# Reading a nanobody interface with MG268, mutant by mutant

The target is MG268, an uncharacterized protein from Mycoplasma genitalium: MQLKKPHFQPNKIANCIVIGGMIALGKTTIANTLANHIQAAKVVCELETNDQLVELLLAKMYERSDELLYSPLFQLYFTLNRFGKYQNNCNTINPTIFDRSIFEDWLFAKHNIIRPAVFSYYNQLWNRLAKELVNKHGVPNLYVILDGDWKLFEKRLFMRNRKVEIDNFTKNQLYFQNLHRVYTGFMEAVCNDFGINYCIIDAKLPIVTIIKMILEKLKLQKLDWKFI

The starting binder is a 120-residue nanobody: QWQLVESGGGLVQAGGSLRLSCTASGFTLGNYYMAWYRQTAGNEREWVAFISRGDITAYAKSVKGRFTISRDNAKNTVYLQMNSLKPEDTAVYYCATIEIEGNRIQPTHWGQGTPVTVSS

Computed backbone of the complex, before any changes:
Amino acid sequence: MQLKKPHFQPNKIANCIVIGGMIALGKTTIANTLANHIQAAKVVCELETNDQLVELLLAKMYERSDELLYSPLFQLYFTLNRFGKYQNNCNTINPTIFDRSIFEDWLFAKHNIIRPAVFSYYNQLWNRLAKELVNKHGVPNLYVILDGDWKLFEKRLFMRNRKVEIDNFTKNQLYFQNLHRVYTGFMEAVCNDFGINYCIIDAKLPIVTIIKMILEKLKLQKLDWKFI
Amino acid sequence: QWQLVESGGGLVQAGGSLRLSCTASGFTLGNYYMAWYRQTAGNEREWVAFISRGDITAYAKSVKGRFTISRDNAKNTVYLQMNSLKPEDTAVYYCATIEIEGNRIQPTHWGQGTPVTVSS
């Protein structure tokens, strides 16, 4: 990762919140619940239902056809999709709550793009896109980073419906263990490098408590949002 | 609670056909990518077929051209039509929801399985 410390100047503020977090921590539920406490807030989902390109890429990933080609395209598509969603939905009069953002994609791509030379090109593109968003549209008012210990992730990812006997379970378990080890530290580094206000919240807390914590952080920012 | 229940398995002669069904309760199946897997004794589960939310499909090489995955969102059900069955198709068949977690494919909920036996 080639993150550089931003200049002293404050970044623009994009009138939005991002809910991020290690996998399966209830981001979507928290985003939707939070929107009910902020008048006229909207939620932008991680993936749209009928995105034909992502669905074609998923099919290719499942077939395991030329993984060296399709895995980087898959990661690039997510990066471009999140770039477009942020660009198109931030800076509105009413606040926007995003379920994840491009600022997380570097970490996923680092773990999913196997060849270092290919990742090097991805890294250059990601840096250009992230800087473009910050310079043109601004940073989120708050990046909520949901965190939890490995037991919580393991329970929510692999034990949901307990007839699990695994064909891909072991490979994905190692992948998510590696992500879990570095996710929160990475997100802190990214937020610091881009001057993004953030908070880390324990995903084991009741949702009512999590929402209260987020709202308290937002109220300190003297926003013109109406809290319900 | 989320549940997936497979049905339609049984004993069939080689060359025959079976249609498996997987019905979801507690959630809307149309909001999820779905897949079929199968498992023989002593082996890991093997992916068989995938269907996206927009009905884009993919198949394992061993079944392509013989199996068809489909779904009926009004019935909250995904199907696997298995034609020209071979003894090597003998397995317990499972359906699963598929999510994208960390930009990676992850099965998240599994049914209990339905056994299929193909005799020679």
């Amino acid at each position: 990762m080639q993150l550089k410390k931003p200049h002293f100047q404050p970044n623009k503020i994009a009138n939005c919140i991002v809910i991020g977090g290690m996998i399966a921590l209830g981001k979507t539920t928290i985003a939707n619940t939070l929107a009910n406490h902020i008048q006229a807030a909207k939620v932008v989902c991680e993936l749209e239902t009928n995105d034909q390109l992502v669905e074609l890429l998923l099919a290719k990933m499942y077939e395991r056809s030329d993984e060296l080609l399709y895995s980087p395209l898959f990661q690039l598509y997510f990066t471009l999709n999140r770039f477009g969603k942020y660009q198109n939905n931030c800076n509105t009069i009413n606040p926007t709550i995003f379920d994840r953002s491009i600022f997380e994609d570097w970490l996923f791509a680092k773990h999913n793009i196997i060849r270092p030379a290919v990742f090097s090109y991805y890294n250059q593109l990601w840096n250009r896109l992230a800087k473009e968003l910050v310079n043109k549209h601004g940073v989120p008012n708050l990046y909520v980073i949901l965190d939890g210990d490995w037991k919580l992730f393991e329970k929510r990812l692999f034990m949901r419906n307990r007839k699990v006997e695994i064909d891909n379970f072991t490979k994905n378990q190692l992948y998510f263990q590696n992500l879990h080890r570095v996710y929160t530290g990475f997100m802190e580094a990214v937020c610091n490098d881009f001057g993004i206000n953030y908070c880390i919240i324990d995903a084991k807390l009741p949702i009512v408590t999590i929402i209260k914590m987020i709202l308290e952080k937002l109220k300190l920012q003297k926003l013109d949002w109406k809290f319900i | 609670q989320w549940q997936l229940v497979e049905s339609g398995g049984g004993l069939v002669q080689a060359g025959g056909s079976l249609r498996l069904s997987c019905t979801a309760s507690g959630f809307t199946l149309g909001n999820y990518y779905m897949a079929w897997y199968r498992q023989t004794a002593g082996n890991e589960r093997e992916w068989v077929a995938f269907i996206s939310r927009g009905d884009i499909t993919a198949y394992a090489k061993s079944v392509k051209g013989r199996f068809t995955i489909s779904r009926d969102n009004a019935k909250n059900t995904v199907y696997l039509q298995m034609n020209s069955l071979k003894p090597e198709d003998t397995a317990v068949y499972y359906c699963a929801t598929i999510e994208i977690e960390g930009n990676r494919i992850q099965p998240t909920h599994w049914g209990q399985g339905t056994p299929v036996t193909v005799s020679s």

The nanobody's CDR2 loop and nearby framework lie against a target helix carrying E55, L58 and Y62. Its CDR3 loop reaches a region where the target's aromatic F78, F108, Y175 and F176 mix with polar Q75, R82 and N112. Numbering runs sequentially along each chain, with no antibody scheme.

Every structure and outcome here is a computed prediction, with no binding measurements behind it. Each mutant is compared with the reference, the best design up to that point.

## 1. I105D

Q: True or false: the I105D mutant is predicted to outperform the starting design.

A: True, and it becomes the reference. In CDR3, I105 rests against target L58, M61 and Y62, while its backbone hydrogen-bonds to target N172. Aspartate gives up M61 and N172 but adds a hydrogen bond to Y62. A more compact side chain may suit this spot, although the whole binder also shifts, which blurs the cause.

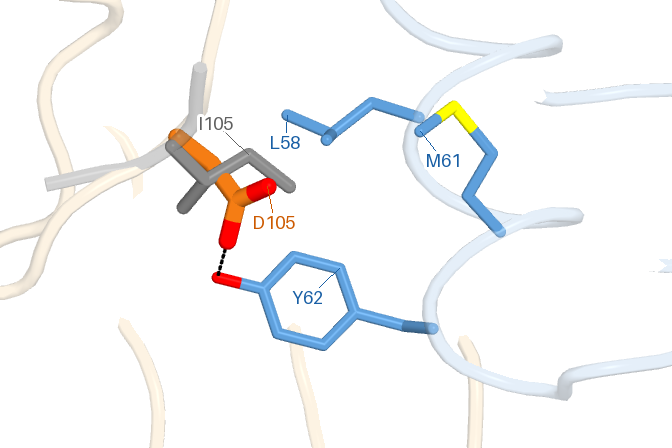
I105D beside target L58, M61 and Y62, with the old side chain gray, the new one orange and target residues blue. Each close-up shows one of several predicted models, with close polar atoms joined by dashes; only those that persist from model to model count as bonds in the text.

## 2. R53I

Q: If R53I goes into the binder, is the modelled complex more or less stable?

A: Probably less stable, so the reference stands. R53 in CDR2 hydrogen-bonds to the backbone of target T49. Isoleucine's side chain cannot do that and simply leans on target N50. Binder N103 also loses a hydrogen bond to target Q75, and either loss could contribute.

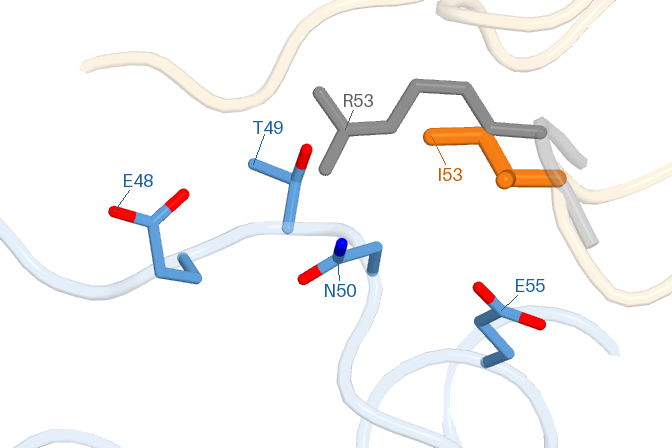
R53I near target E48, T49, N50 and E55.

## 3. R104L

Q: What is the predicted binding outcome of R104L?

A: Impaired binding, so arginine stays. R104 in CDR3 lies against target Y175, and leucine keeps that contact while adding target F176. Farther off, the framework gains contacts and binder R53 loses its bond to target T49. The contacts at position 104 itself do not explain the decline.

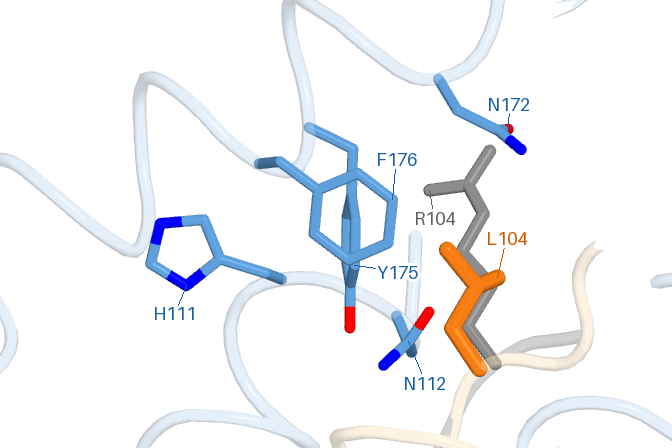
R104L with target H111, N112, N172, Y175 and F176.

## 4. D105P

Q: True or false: changing the binder's D105 to proline is expected to beat the reference.

A: True, and D105P is carried forward. Proline surrenders the hydrogen bond to target Y62, stays against L58 and Y62, and recovers M61. Nearby, binder I98 meets target Y62, binder I100 meets target F74, and the binder's G102 backbone switches from target Y175 to N112. Proline is compact like aspartate but nonpolar, which plausibly suits this greasy patch, and its ring may also steady the loop.

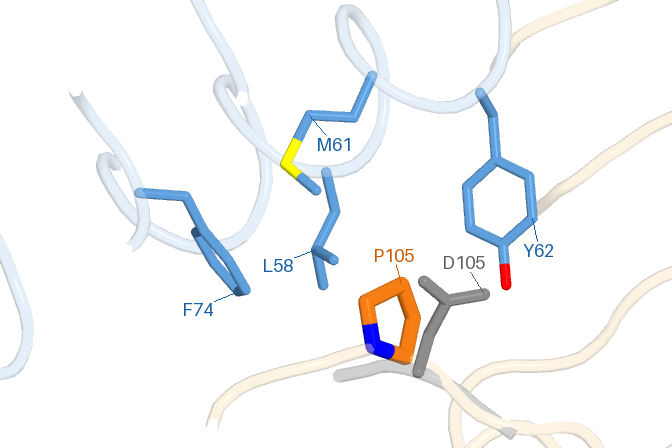
D105P among target L58, M61, Y62 and F74.

## 5. G54H

Q: Does G54H make the computed complex more or less stable?

A: About equally stable, and the reference is unchanged. G54 in CDR2 bonds to target E55 through its backbone. Histidine preserves that, adds a side-chain bond to E55 and settles against target N50 and Q52. Losses elsewhere, including a salt bridge from binder E44 to target K171, may offset the gains.

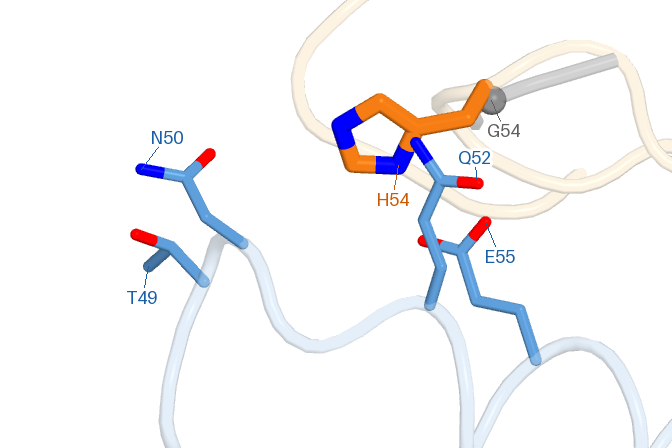
G54H beside target T49, N50, Q52 and E55.

## 6. R53I, G54H, G102E and Q106I

Q: How is binding predicted to respond to R53I, G54H, G102E and Q106I together?

A: It improves slightly, and all four enter the reference. In CDR3, G102 offers only a backbone bond to target N112. Glutamate keeps it, lies against target I23, F108 and L179, forms a salt bridge with R100, and hydrogen-bonds to Y175 and the I23 backbone. Binder I106 retains glutamine's contact with target F176 but loses its bond to N172.

In CDR2, I53 gives up arginine's bond, by now to target N50, while H54 again engages target N50, Q52 and E55. The glutamate looks well matched to its surroundings, but no single change can take the credit.

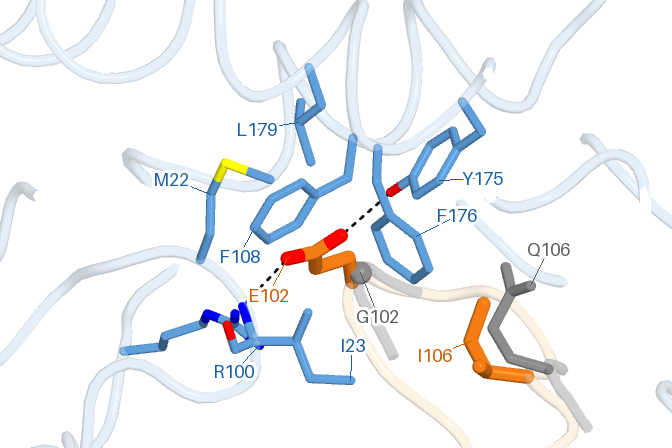
G102E and Q106I with target M22, I23, R100, F108, Y175, F176 and L179.

## 7. Y33K

Q: True or false: Y33K is predicted to bind better than the reference.

A: False. It probably underperforms and is left out. Y33 in CDR1 covers target E55 and L58. Lysine keeps L58 and hydrogen-bonds to target N50 and the T49 backbone. A flexible chain making polar bonds may be a poor exchange for a broad ring against the helix.

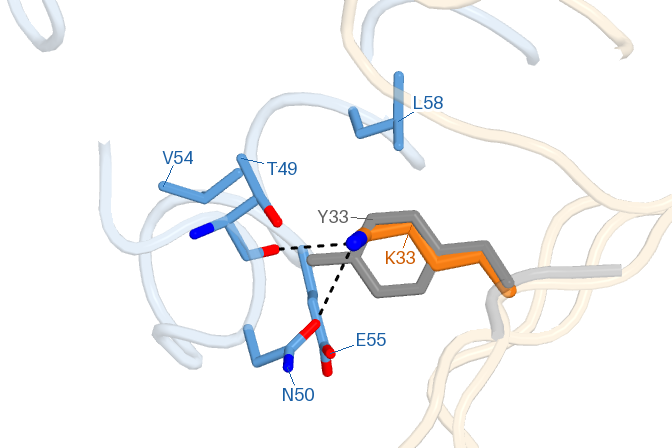
Y33K near target T49, N50, V54, E55 and L58.

## 8. Y59N

Q: With Y59N in place, is the complex expected to gain or lose stability?

A: It is about equally stable, so tyrosine remains. The backbone of Y59 in CDR2 bonds to target E63, which asparagine only grazes. Binder K64 also loses its salt bridge to E63, suggesting that these links contribute little.

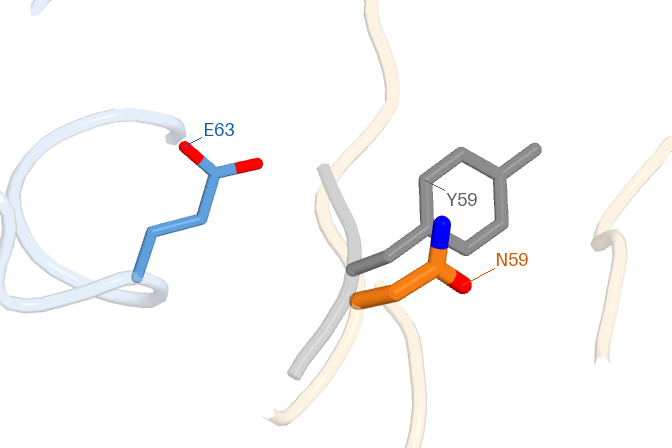
Y59N next to target E63.

## 9. E101L

Q: What does E101L do to predicted binding?

A: It improves binding, and this mutant becomes the reference. E101 in CDR3 touches target I23 and forms a salt bridge with target R100. Leucine drops the bridge and contacts both I23 and F176, while neighbouring binder E102 gains contact with target M22 and Y175. Since E102 already pairs with R100, a second acid may be worth less than a hydrophobic side chain, which is cheaper to remove from water.

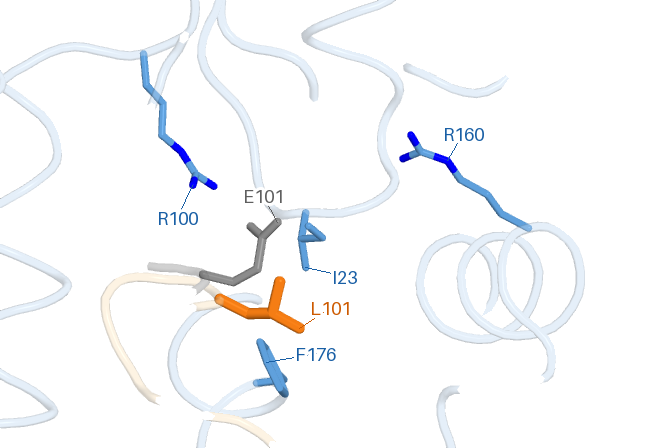
E101L with target I23, R100, R160 and F176.

## 10. N103Q

Q: True or false: N103Q outperforms the reference in the predictions.

A: False, the two roughly tie, and asparagine stays. N103 in CDR3 hydrogen-bonds to the target's Q75, R82 and D105 and sits against its F78 and F108. Glutamine keeps all but the bond to target D105. The same amide on a longer stalk apparently does much the same job.

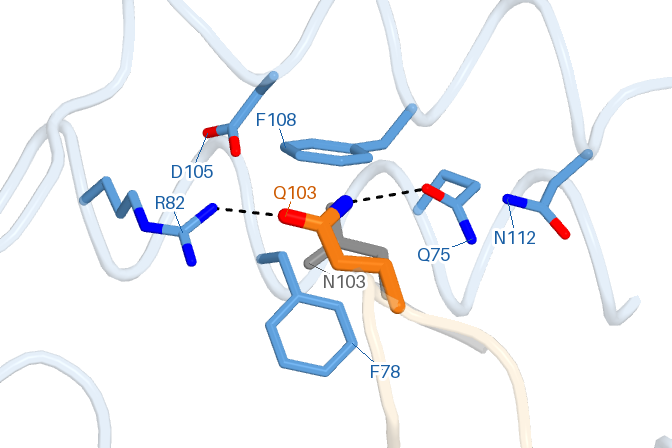
N103Q among target Q75, F78, R82, D105, F108 and N112.

## 11. H109N

Q: If the binder takes H109N, is the modelled complex more or less stable?

A: About equally stable, so the change is not kept. H109 in CDR3 has no consistent partner on the target. Asparagine touches the target's loop residue K163, a contact that seems too peripheral to matter.

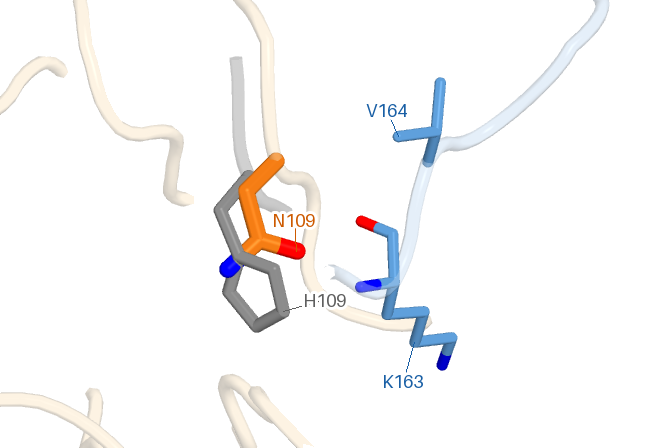
H109N beside target K163 and V164.

## 12. Y33K, H54G, E102D and T108S

Q: What is the computed effect of combining Y33K, H54G, E102D and T108S?

A: Impaired binding, and the reference holds. Binder K33 keeps target L58 but loses E55, and G54 retains only histidine's backbone bond to E55. In CDR3, the shorter D102 preserves the salt bridge to target R100 but no longer rests against Y175. Binder S108 adds a backbone bond to target N161, where threonine makes little contact. Thinner packing at several places could explain the result, though the changes cannot be separated.

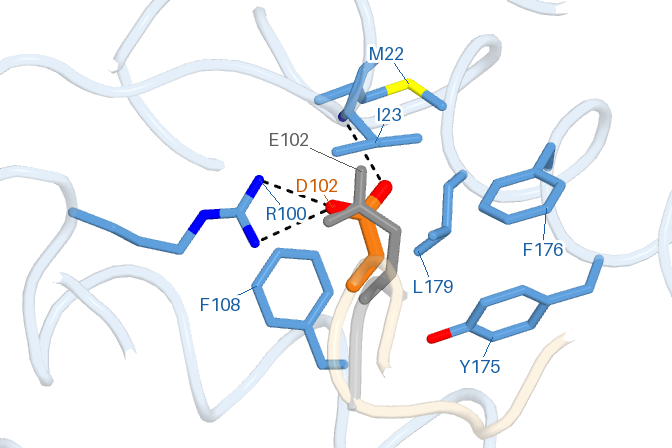
E102D with target M22, I23, R100, F108, Y175, F176 and L179.

## 13. I53V, I98E, R104H and P105F

Q: True or false: a mutant with I53V, I98E, R104H and P105F is expected to surpass the reference.

A: False. It falls far behind and is set aside. Binder V53 touches target N50 and binder E98 bonds to target Y62, replacing isoleucines that hardly reach the target. Binder H104 keeps target N112 and Y175 but trades a bond to the H111 backbone for one to N172.

Binder F105 leaves target Y62 and extends to V54 and F78, while binder I100 loses target F74. A bulky ring replacing proline may disturb CDR3, and the charge at 98 may be costly to bury, but neither is tested alone.

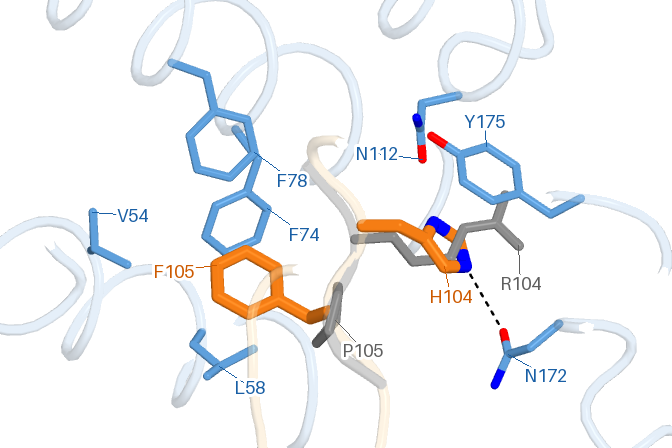
R104H and P105F with target V54, L58, F74, F78, N112, N172 and Y175.

## 14. I98L

Q: Is the predicted complex more or less stable with I98L?

A: About equally stable, so isoleucine is retained. At the base of CDR3, leucine makes fuller contact with target Y62, but binder F50 loses its hold on that same ring. One hydrophobic contact may simply replace another.

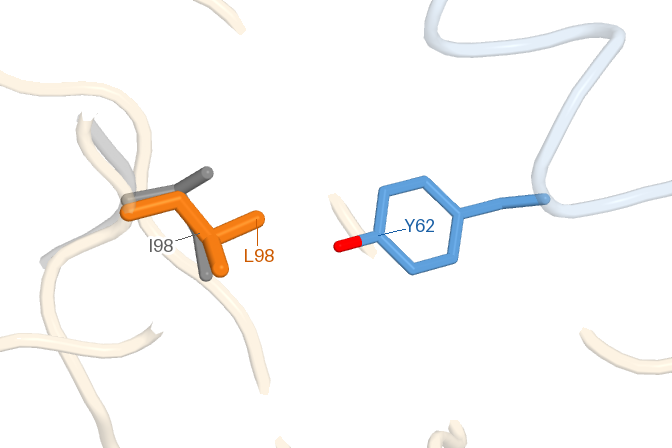
I98L next to target Y62.

## 15. R104H

Q: How does R104H alone affect modelled binding?

A: Binding is essentially unchanged, as is the reference. Binder R104 now hydrogen-bonds to target N112 and the H111 backbone and lies against Y175. Histidine keeps the N112 bond and the Y175 contact, so the H111 bond looks dispensable. This also suggests that R104H by itself does not account for the large drop in mutant 13.

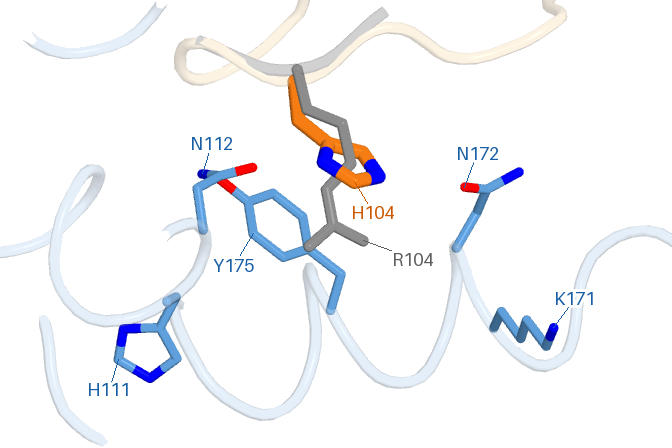
R104H near target H111, N112, K171, N172 and Y175.

## 16. Y33K, E99D, E102D and N103Q

Q: True or false: Y33K, E99D, E102D and N103Q together are predicted to outdo the reference.

A: False, they underperform slightly and are not adopted. Binder K33 exchanges target E55 for hydrogen bonds to T49. In CDR3, D99 forms a salt bridge with target R162, whereas E99 merely brushes target K163. Binder D102 loses its packing against target Y175, and Q103 loses the bond to target D105. The new polar links seem not quite to repay the losses.

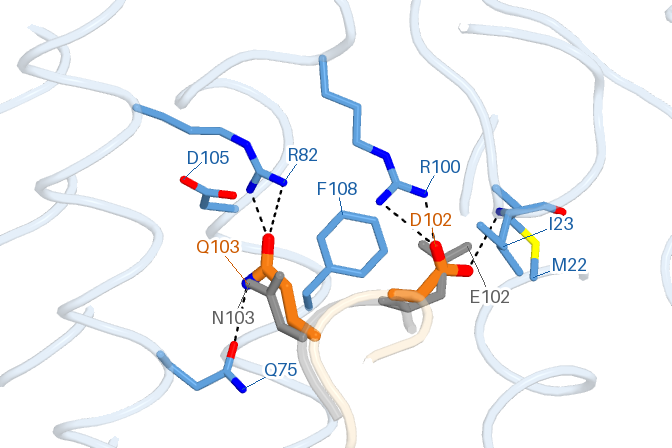
E102D and N103Q with target M22, I23, Q75, R82, R100, D105 and F108.

## 17. T57M

Q: Does T57M raise or lower the computed stability of the complex?

A: Stability is about the same, and threonine stays. Either residue at this CDR2 position only skims target A59 and E63, so methionine's extra length appears to find nothing to grip.

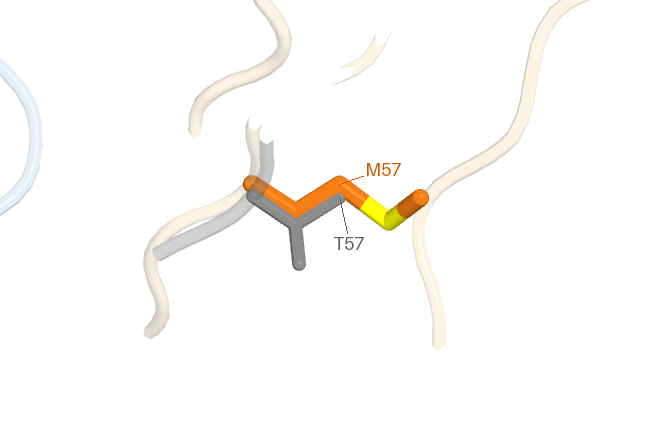
T57M, with no target residue close enough to draw.

## 18. Y33K, E102D, N103Q and R104I

Q: What binding outcome is expected from Y33K, E102D, N103Q and R104I together?

A: Roughly unchanged binding, so the reference remains. Binder K33 bonds to the target's T49 backbone, D102 again loses packing against target Y175, and Q103 again misses target D105. Binder I104 sheds arginine's hydrogen bonds and lies against target Y175 and F176.

That packing might compensate, yet leucine touches the same rings in mutant 3 and fares worse. Side-chain shape or the altered loop around it may matter, but the contacts do not settle this.

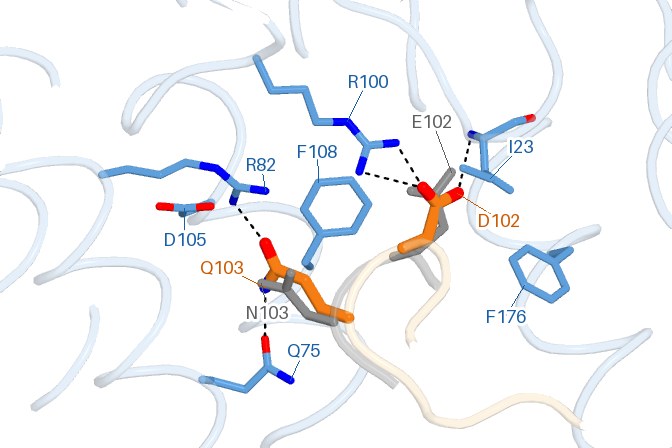
E102D and N103Q with target I23, Q75, R82, R100, D105, F108 and F176.

## 19. N103K

Q: True or false: N103K is modelled to bind more strongly than the reference.

A: False, they come out about level, and asparagine is kept. Lysine holds on to target F78 and F108 and the backbone bond to Q75. It swaps asparagine's side-chain hydrogen bonds for a salt bridge with target E46, while bringing positive charge close to target R82 and R100. The gain and the penalties may cancel.

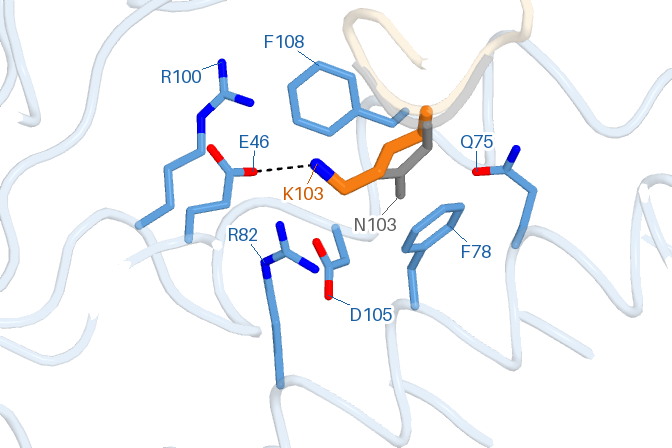
N103K among target E46, Q75, F78, R82, R100, D105 and F108.

## The best design

Mutant 9 is the best overall, with predicted binding far better than the start and a confidently modelled interface. It carries R53I, G54H, E101L, G102E, I105P and Q106I.

Its sequence is: QWQLVESGGGLVQAGGSLRLSCTASGFTLGNYYMAWYRQTAGNEREWVAFISIHDITAYAKSVKGRFTISRDNAKNTVYLQMNSLKPEDTAVYYCATIEILENRPIPTHWGQGTPVTVSS

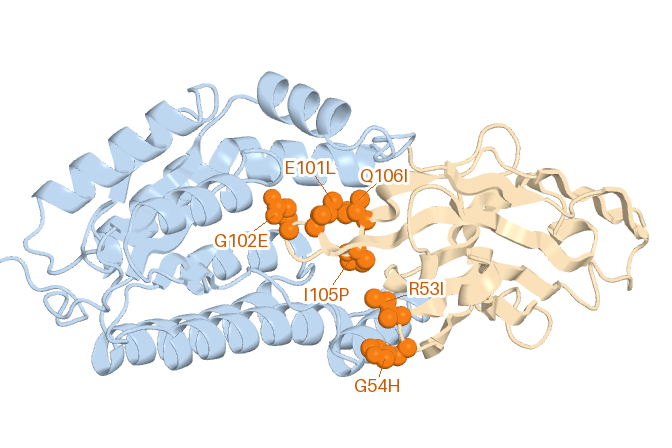
The whole final complex, with the target pale blue, the binder pale orange and side chains that differ from the start as orange spheres.

## What MG268 wants from a binder

The predictions favor a CDR3 that combines hydrophobic packing with well-placed polar groups. The clearest preferences are leucine at binder position 101, against target I23 and F176, and compact proline at 105, against target L58, Y62 and F74. Binder I100 and I106 extend that packing. Glutamate at 102 reaches both target R100 and Y175, although its support comes only from combined changes.

Binder position 103 accepts asparagine, glutamine or lysine, all of which keep target Q75, F78 and F108 engaged. At 104, arginine and histidine serve about equally, while aliphatic side chains give mixed results.

Along the target helix from E55 to E63, the favored design places aromatic Y33, W47 and F50, with S52 and H54 bonding to target E55. The changes tried at binder positions 57, 59 and 109 make little difference.

The predictions argue against leucine at 104, probably against lysine at 33, and strongly against the combination that includes charged E98 and bulky F105. Extra contacts alone often leave predicted binding where it was, so the better guide is whether a side chain's size and chemistry match the patch it faces.